Biochemist: The target is a MaoC-like domain-containing protein from Pseudomonadota: MDDILYFEDIEIGDSFAFGPLTLSREETIAFAAEFDPQPFHLSDEAAATTHFRTISASGWHTTALFMKMFVAEMRKQPGRQAASLGAMGVDELRWLRPVRPGDTLRGTNEVIDKKISQSRPEMGIVRNKVTLYNQKDEPVLTMCPIAMWRTRPA

The starting minibinder is: SSALEQAQNMIDWNLEKAGIPKDSPEAKKFYKEAEEFVKSGKAKDPSKKFFQKMMTAERISAIPNS

This is the structural model for those sequences.
């Protein structure tokens, strides 16, 4: 029985959930120190004089945590990612609400569009809508990741 | 490797979208950076891999095409 998910098997409207993941203070500081070392991502004292009020994760960190949760979920379904050729980028990224140490994130991925590449018909482009939520079910991030998938071999 | 192929697919797609030739000096820089990132072992961390791809995609989109 073939369980490989090819481009043709993906349907607009397909969706799944991923997470949870609880963000630690140590992770928040470590990511920011390396990739986005703005003071309000590094300490409560620095954040207190800003609109963040307390230490908050970099929006880039929150965006990257999507992939960590996504990969963990996909590992529960071996073989379903075998035809994936990876993410190409994201459209319409919005950081809707601060994410703070101790927050628990979860999210959903829904397929919103698919199109075969005219220049590379062995591949198709799948657009997704991702929403991340905190523990109060408030949206914290939306974006439209663009993924490439192999078409079914002849 | 699979990680390198994914990075190359991402660069190919973004360059085509931006109208930038793959043999241009700008393009060669991105392919070289992707190779070095994969060789460093950082691509084994899904968050770092995704972040590097996103930053590369944004940098390509910022290249003037006039």
């Amino acid at each position: 029985m073939d369980d490989i998910l090819y481009f043709e098997d993906i349907e607009i409207g397909d969706s799944f959930a991923f997470g949870p993941l609880t963000l630690s203070r140590e992770e928040t500081i470590a990511f920011a120190a390396e990739f986005d070392p703005q003071p309000f991502h590094l300490s409560d004292e620095a954040a207190a004089t800003t609109h963040f009020r307390t230490i908050s994760a970099s929006g880039w960190h929150t965006t990257a945590l999507f992939m960590k949760m996504f990969v963990a979920e996909m590992r529960k379904q071996p073989g379903r990612q075998a035809a994936s050729l990876g993410a190409m980028g994201v459209d319409e990224l919005r950081w809707l609400r601060p994410v703070r140490p101790g927050d628990t994130l979860r999210g959903t991925n829904e397929v919103i569009d698919k199109k075969i590449s005219q220049s590379r018909p062995e591949m198709g482009i799948v657009r997704n809508k991702v929403t991340l939520y905190n523990q109060k079910d408030e949206p914290v991030l939306t974006m439209c990741p663009i993924a490439m998938w192999r078409t079914r071999p002849a | 490797s699979s990680a390198l192929e994914q990075a190359q697919n991402m660069i190919d797609w973004n360059l085509e979208k931006a109208g930038i030739p793959k043999d241009s000096p700008e393009a060669k820089k991105f392919y070289k950076e992707a190779e070095e990132f994969v060789k460093s072992g950082k691509a084994k961390d899904p968050s770092k891999k995704f972040f590097q791809k996103m930053m590369t995609a944004e940098r390509i989109s910022a290249i003037p095409n006039s």

Structural biologist: All structures and effects on binding here are computed predictions, not measurements.

Biochemist: Is binding impaired by the binder mutation Phe51→Met?

Structural biologist: Yes, it's predicted to be impaired. Phe51, on the binder's helix 3, rests against the target's Phe31, Phe35 and Trp60. With methionine, the binder can't be placed confidently. A flexible chain probably fits that aromatic cluster less well than a flat ring.

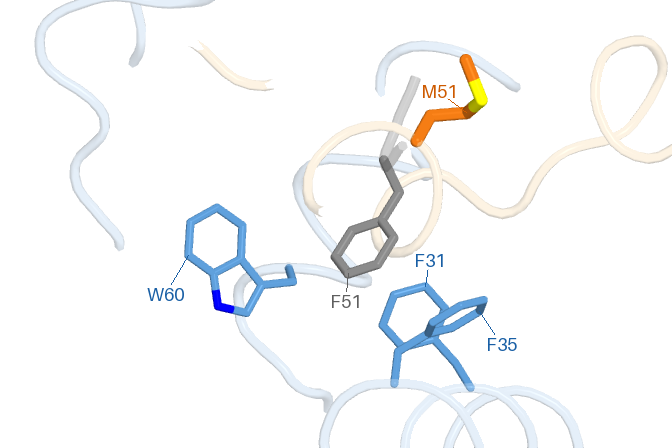
Phe51→Met laid onto the parent's pose, with the old side chain gray, the new one orange, and target residues Phe31, Phe35 and Trp60 blue. Dashes in these pictures mark polar contacts in a single prediction; a bond that most other predictions lack is treated as absent in the text.

Biochemist: Does binding get worse or better with Ser47→Glu?

Structural biologist: Worse, according to the prediction. Ser47, also on helix 3, touches target Ala64 and hydrogen-bonds to its backbone. The variant has no reliable binding position, perhaps because glutamate is too large and cannot donate that bond.

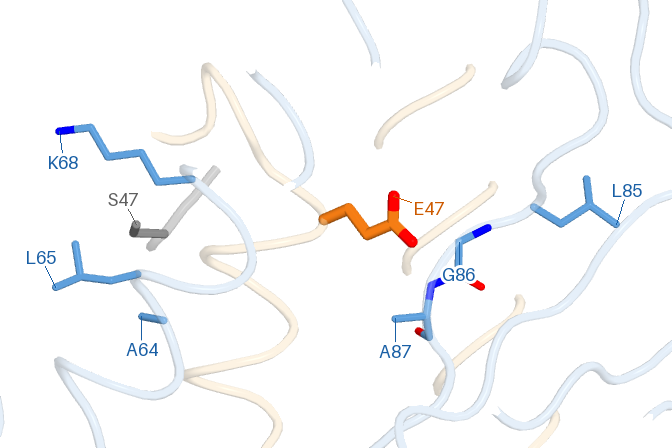
Ser47→Glu laid onto the parent's pose, near target Ala64, Leu65 and Lys68.

Biochemist: Is binding preserved, improved or reduced following Lys53→Met?

Structural biologist: Greatly improved, as modelled. Lys53 on helix 3 only grazes target Gly86 and Ala87, whereas methionine settles against Ala87, Met88 and Gly89. An uncharged chain can probably cover this stretch without the cost of burying a charge. Elsewhere, binder Ser1 gains a hydrogen bond to the backbone of target Ser84, while binder Asn9 and Trp13 reach target Met148 and Ile125, respectively. This variant becomes the parent.

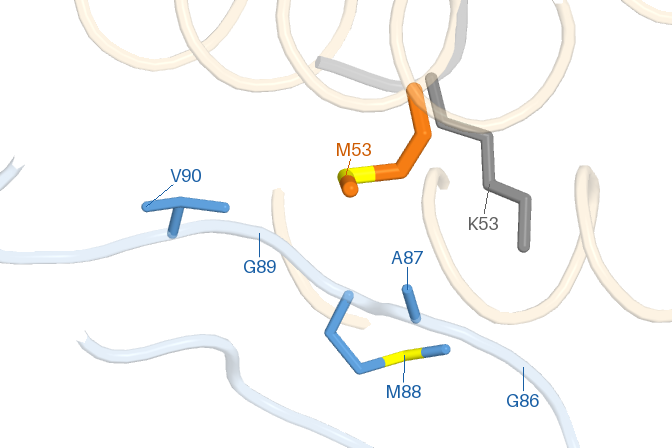
Lys53→Met beside the target stretch from Gly86 to Val90.

Biochemist: Would Phe50→Leu leave it binding any differently from the new parent?

Structural biologist: Yes, it's expected to bind far more weakly. Phe50 on helix 3 nestles among target Thr63, Phe66, Met67, Ala87, Val90 and Met143. Leucine leaves the complex uncertain. Although hydrophobic, it probably fills too little of this pocket.

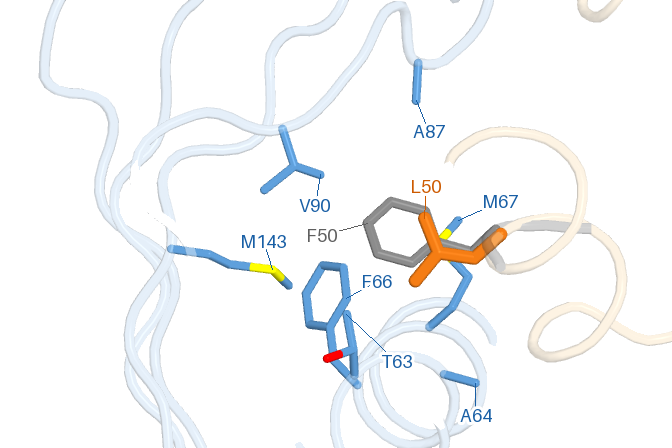
Phe50→Leu among target Thr63, Phe66, Met67, Ala87, Val90 and Met143.

Biochemist: Is binding impaired by Glu16→His?

Structural biologist: Yes, computed binding is impaired. Glu16 on helix 1 hydrogen-bonds to Ser119 in a target loop, while histidine makes no lasting contact. Its ring may lack the reach or orientation for that bond.

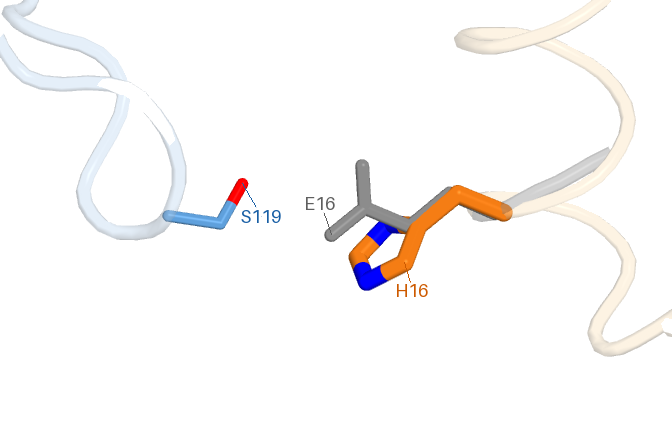
Glu16→His with target Ser119.

Biochemist: Can you tell me whether binding gets worse or better with Met53→Gln?

Structural biologist: Much worse, in the prediction. Methionine covers target Ala87, Met88 and Gly89, but glutamine only brushes Ala87, and binder Asn9 loses its contact with target Met148. Since glutamine and methionine are similar in length, and lysine also fares poorly, I infer that this spot prefers a nonpolar chain.

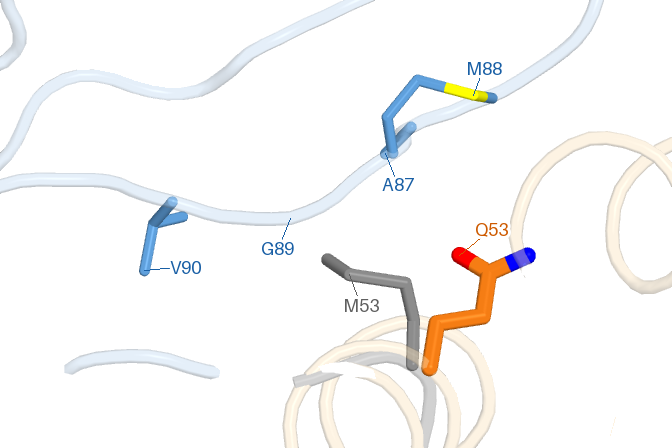
Met53→Gln beside target Ala87, Met88, Gly89 and Val90.

Biochemist: Is binding preserved, improved or reduced following Phe50→Val?

Structural biologist: Predicted binding is sharply reduced. The parent's ring reaches target Phe66, Met67 and Val90, among others, but with valine no convincing arrangement emerges. Valine is even shorter than leucine and less suited to a helix, so it may both leave a cavity and loosen helix 3.

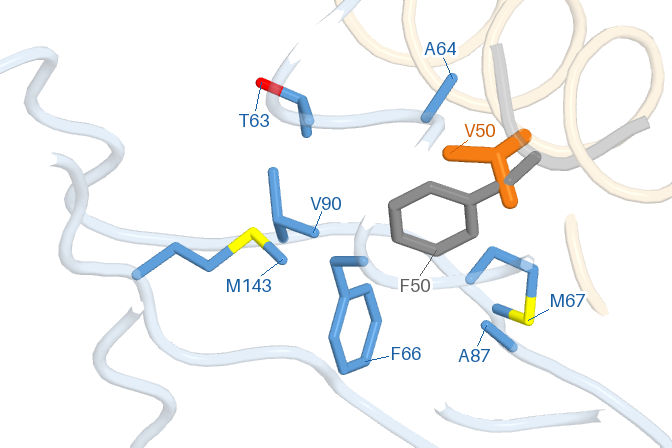
Phe50→Val among target Thr63, Phe66, Met67, Val90 and Met143.

Biochemist: Would Phe50→Tyr make it bind any differently from the parent?

Structural biologist: Yes, more strongly, as modelled. Tyrosine keeps the contacts with target Phe66, Met67, Ala87 and Val90, though not Thr63 or Met143, and binder Met10 now meets target Ala87. Retaining the ring probably preserves the fit that leucine and valine lack, but the contacts don't show why the hydroxyl helps. The parent now carries both Tyr50 and Met53.

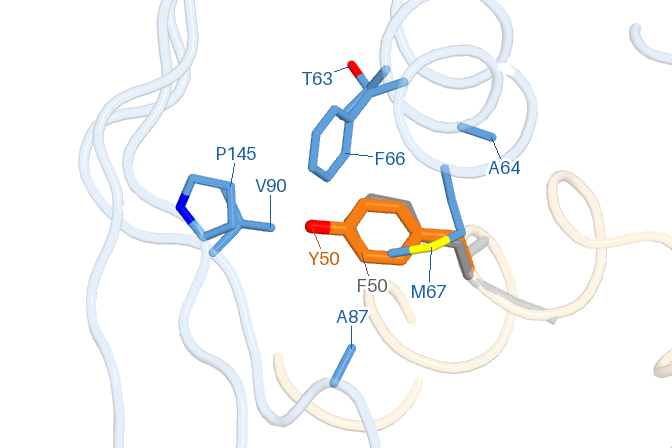
Phe50→Tyr among target Phe66, Met67, Ala87, Val90 and Pro145.

Biochemist: Is binding impaired by Asn14→Ile?

Structural biologist: Yes, it's predicted to be severely impaired. Asn14 on helix 1 hydrogen-bonds to the backbone of target Met88, in a strand. Isoleucine's side chain cannot make that bond, which may be why the binder's placement becomes doubtful.

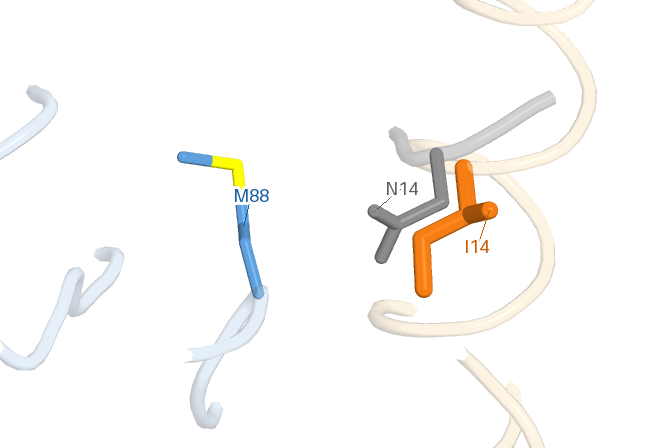
Asn14→Ile next to target Met88.

Biochemist: Does binding get worse or better with Phe51→Ser?

Structural biologist: Far worse, by the computation. The parent's ring lies against target Phe31, Phe35 and Trp60, and the variant gives no dependable complex. Small, polar serine presumably leaves those rings uncovered. Together with the methionine round, this suggests a need for a broad aromatic surface.

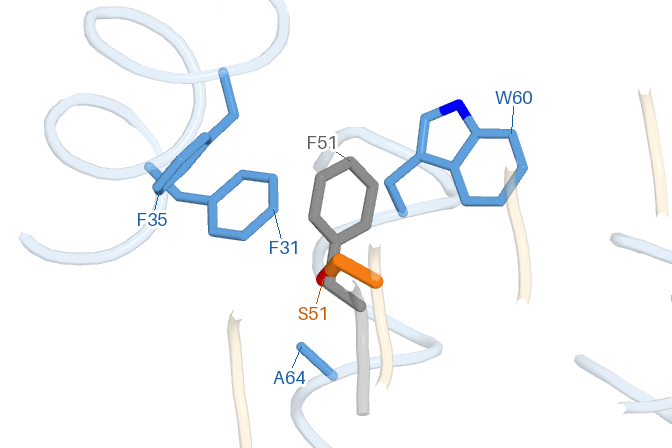
Phe51→Ser with target Phe31, Phe35, Trp60 and Ala64.

Biochemist: Is binding preserved, improved or reduced following Asn14→Ala?

Structural biologist: Greatly reduced, in the model. Alanine lacks the amide that bonds to the backbone of target Met88, and the binding position is again unresolved. Because alanine is small and favors helices, the missing bond is a likelier cause than crowding.

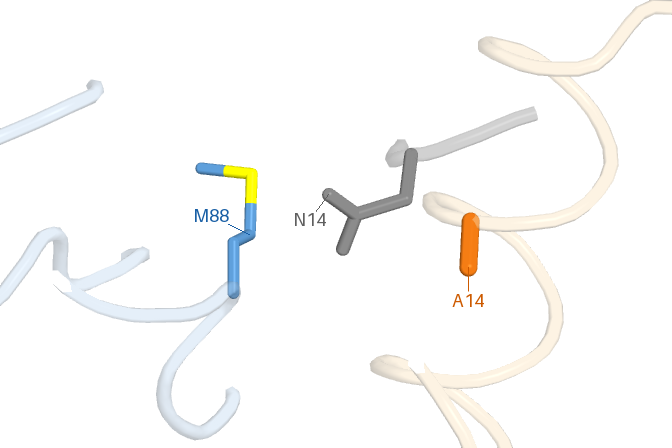
Asn14→Ala next to target Met88.

Biochemist: Would Asn14→Phe leave it binding any differently from the parent?

Structural biologist: Yes, it's predicted to bind much more weakly, and its placement can't be trusted. Small, branched and aromatic replacements all fare badly. None has a side chain that can hydrogen-bond to the backbone of target Met88, which points to that bond as an anchor.

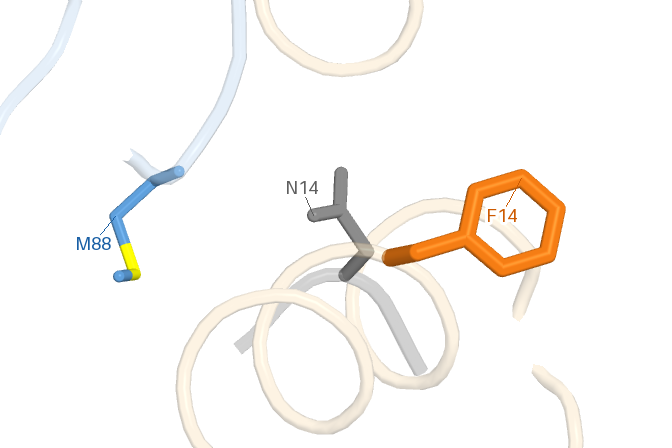
Asn14→Phe laid onto the parent's pose, next to target Met88.

Biochemist: Is binding impaired by Glu58→Val?

Structural biologist: Yes, modelled binding is impaired. Glu58 on helix 3 only skims target Trp60, and valine has no consistent contact with the target. So small a difference in contacts doesn't explain the loss.

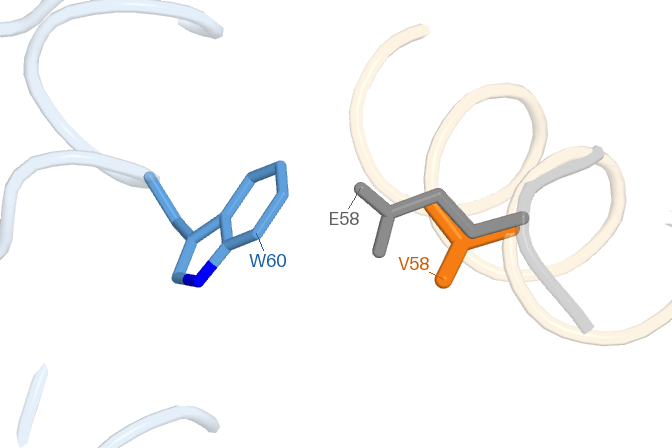
Glu58→Val with target Trp60.

Biochemist: Can you tell me whether binding gets worse or better with Gln6→Phe?

Structural biologist: It's expected to get much worse. Gln6 on helix 1 lies along the target loop at Leu85 and Gly86. With phenylalanine, it's unclear where the binder sits. A rigid, bulky ring may not fit against the loop as flexible glutamine does.

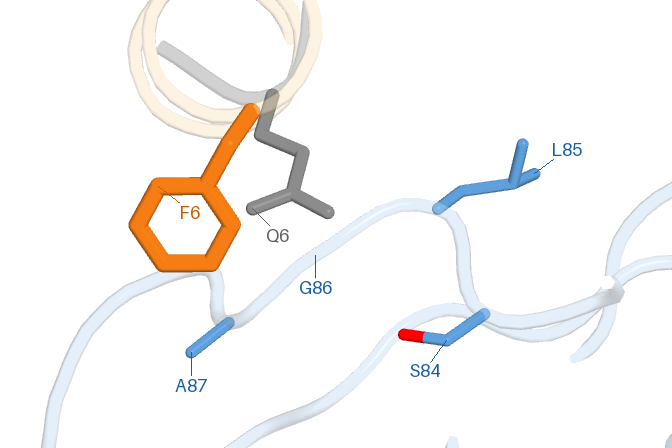
Gln6→Phe beside target Ser84, Leu85, Gly86 and Ala87.

Biochemist: Is binding preserved, improved or reduced following Ser47→Asp?

Structural biologist: Strongly reduced in the prediction, with no well-defined complex. Like glutamate, aspartate cannot replace serine's hydroxyl as a donor to the backbone of target Ala64. Both results suggest that this close approach suits a small, neutral side chain, though they don't separate size from charge or hydrogen bonding.

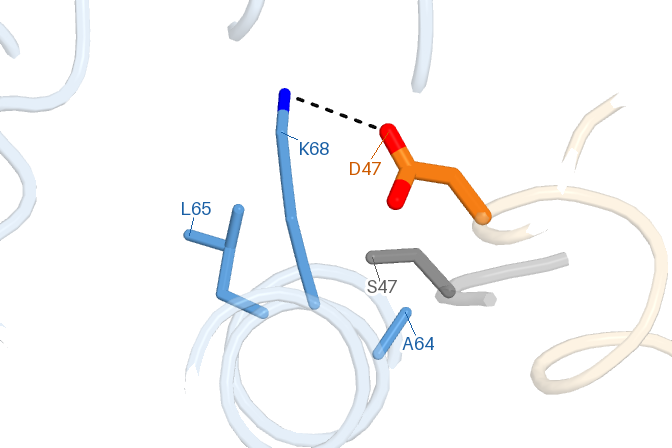
Ser47→Asp near target Ala64, Leu65 and Lys68.

Biochemist: Would Lys48→Asn make it bind any differently from the parent?

Structural biologist: Yes, more weakly, as computed. Lys48 on helix 3 forms a salt bridge with target Glu34 and leans on target Phe35. Asparagine holds neither contact, probably because it is uncharged and too short.

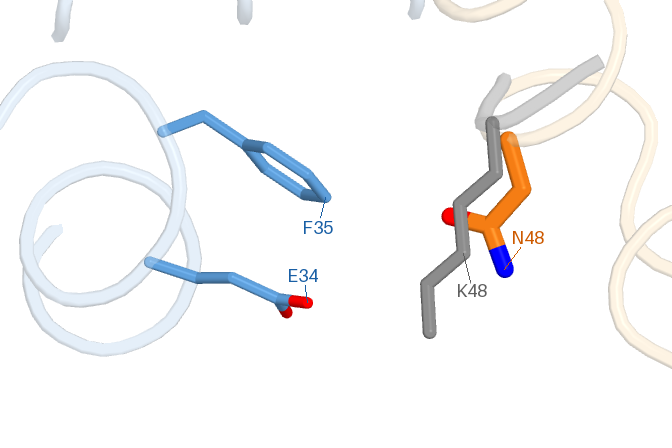
Lys48→Asn with target Glu34 and Phe35.

Biochemist: Is binding impaired by Lys48→Met?

Structural biologist: No, it's predicted to be preserved. Methionine gives up the salt bridge with target Glu34, but keeps Phe35 and adds Phe31. Binder Ser47 also loses its hydrogen bond to target Ala64. The extra nonpolar contact may offset those losses, something the shorter asparagine doesn't offer. With no clear gain, the parent keeps Lys48.

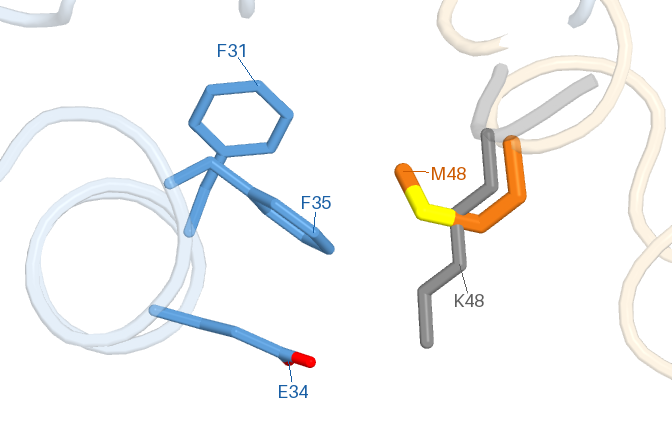
Lys48→Met with target Phe31, Glu34 and Phe35.

Biochemist: Does binding get worse or better with Pro46→Trp?

Structural biologist: Far worse, as modelled. Pro46 on helix 3 tucks against target Met67 and Val71, and the variant finds no credible docking position. Tryptophan is probably too bulky here, and removing proline may also alter the local backbone.

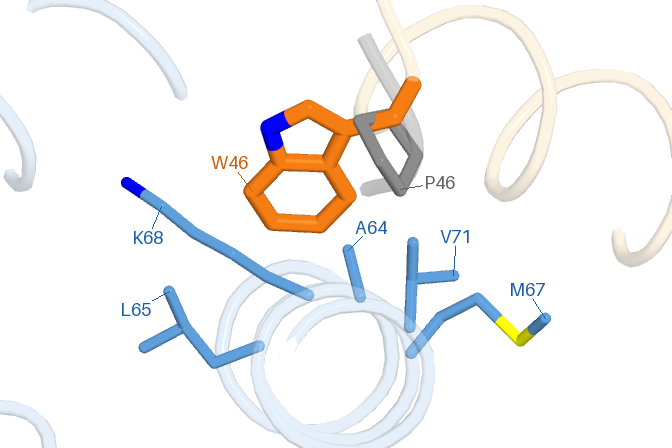
Pro46→Trp near target Met67, Lys68 and Val71.

Biochemist: Which design comes out best overall?

Structural biologist: Phe50→Tyr/Lys53→Met, which is predicted to bind far better than the starting design. Its sequence is: SSALEQAQNMIDWNLEKAGIPKDSPEAKKFYKEAEEFVKSGKAKDPSKKYFQMMMTAERISAIPNS

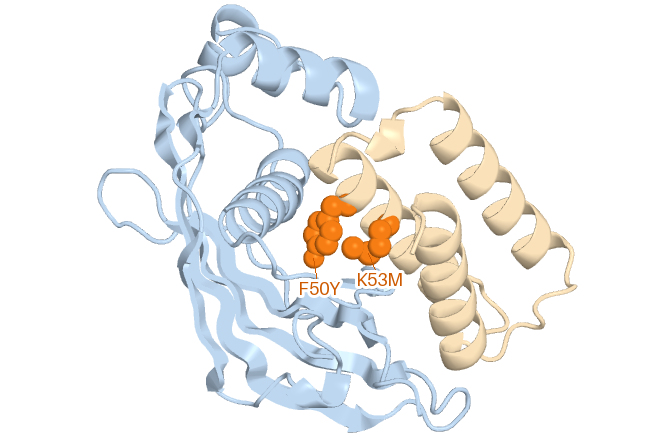
The whole final complex, with the target pale blue, the binder pale orange, and the side chains of Phe50→Tyr/Lys53→Met as orange spheres.

Biochemist: So what does this target want from a binder?

Structural biologist: The predictions favor a largely hydrophobic interface supported by hydrogen bonds to the target's backbone. On binder helix 3, they favor an aromatic ring at position 50, preferably tyrosine, phenylalanine at 51 for the target's aromatic cluster, and methionine at 53 against target Ala87 to Gly89. Compact Pro46 and Ser47 suit the close approach to the target's helix. Position 48 seems to need length, with either lysine or methionine serving.

On binder helix 1, they favor Asn14 for its bond to the backbone of target Met88, and Gln6 along the target loop. Binder Glu16 and Glu58 do better than the replacements tried, although neither is a steady contact in the final complex. Binder Asn9, Met10, Trp13, Met54 and Met55 also line the interface, but their preferences are untested.

The predictions argue against losing the rings at binder positions 50 and 51, polar or charged chains at 53, acids at 47, a short chain at 48, nonpolar replacements at 14, and bulky aromatics at 6 or 46.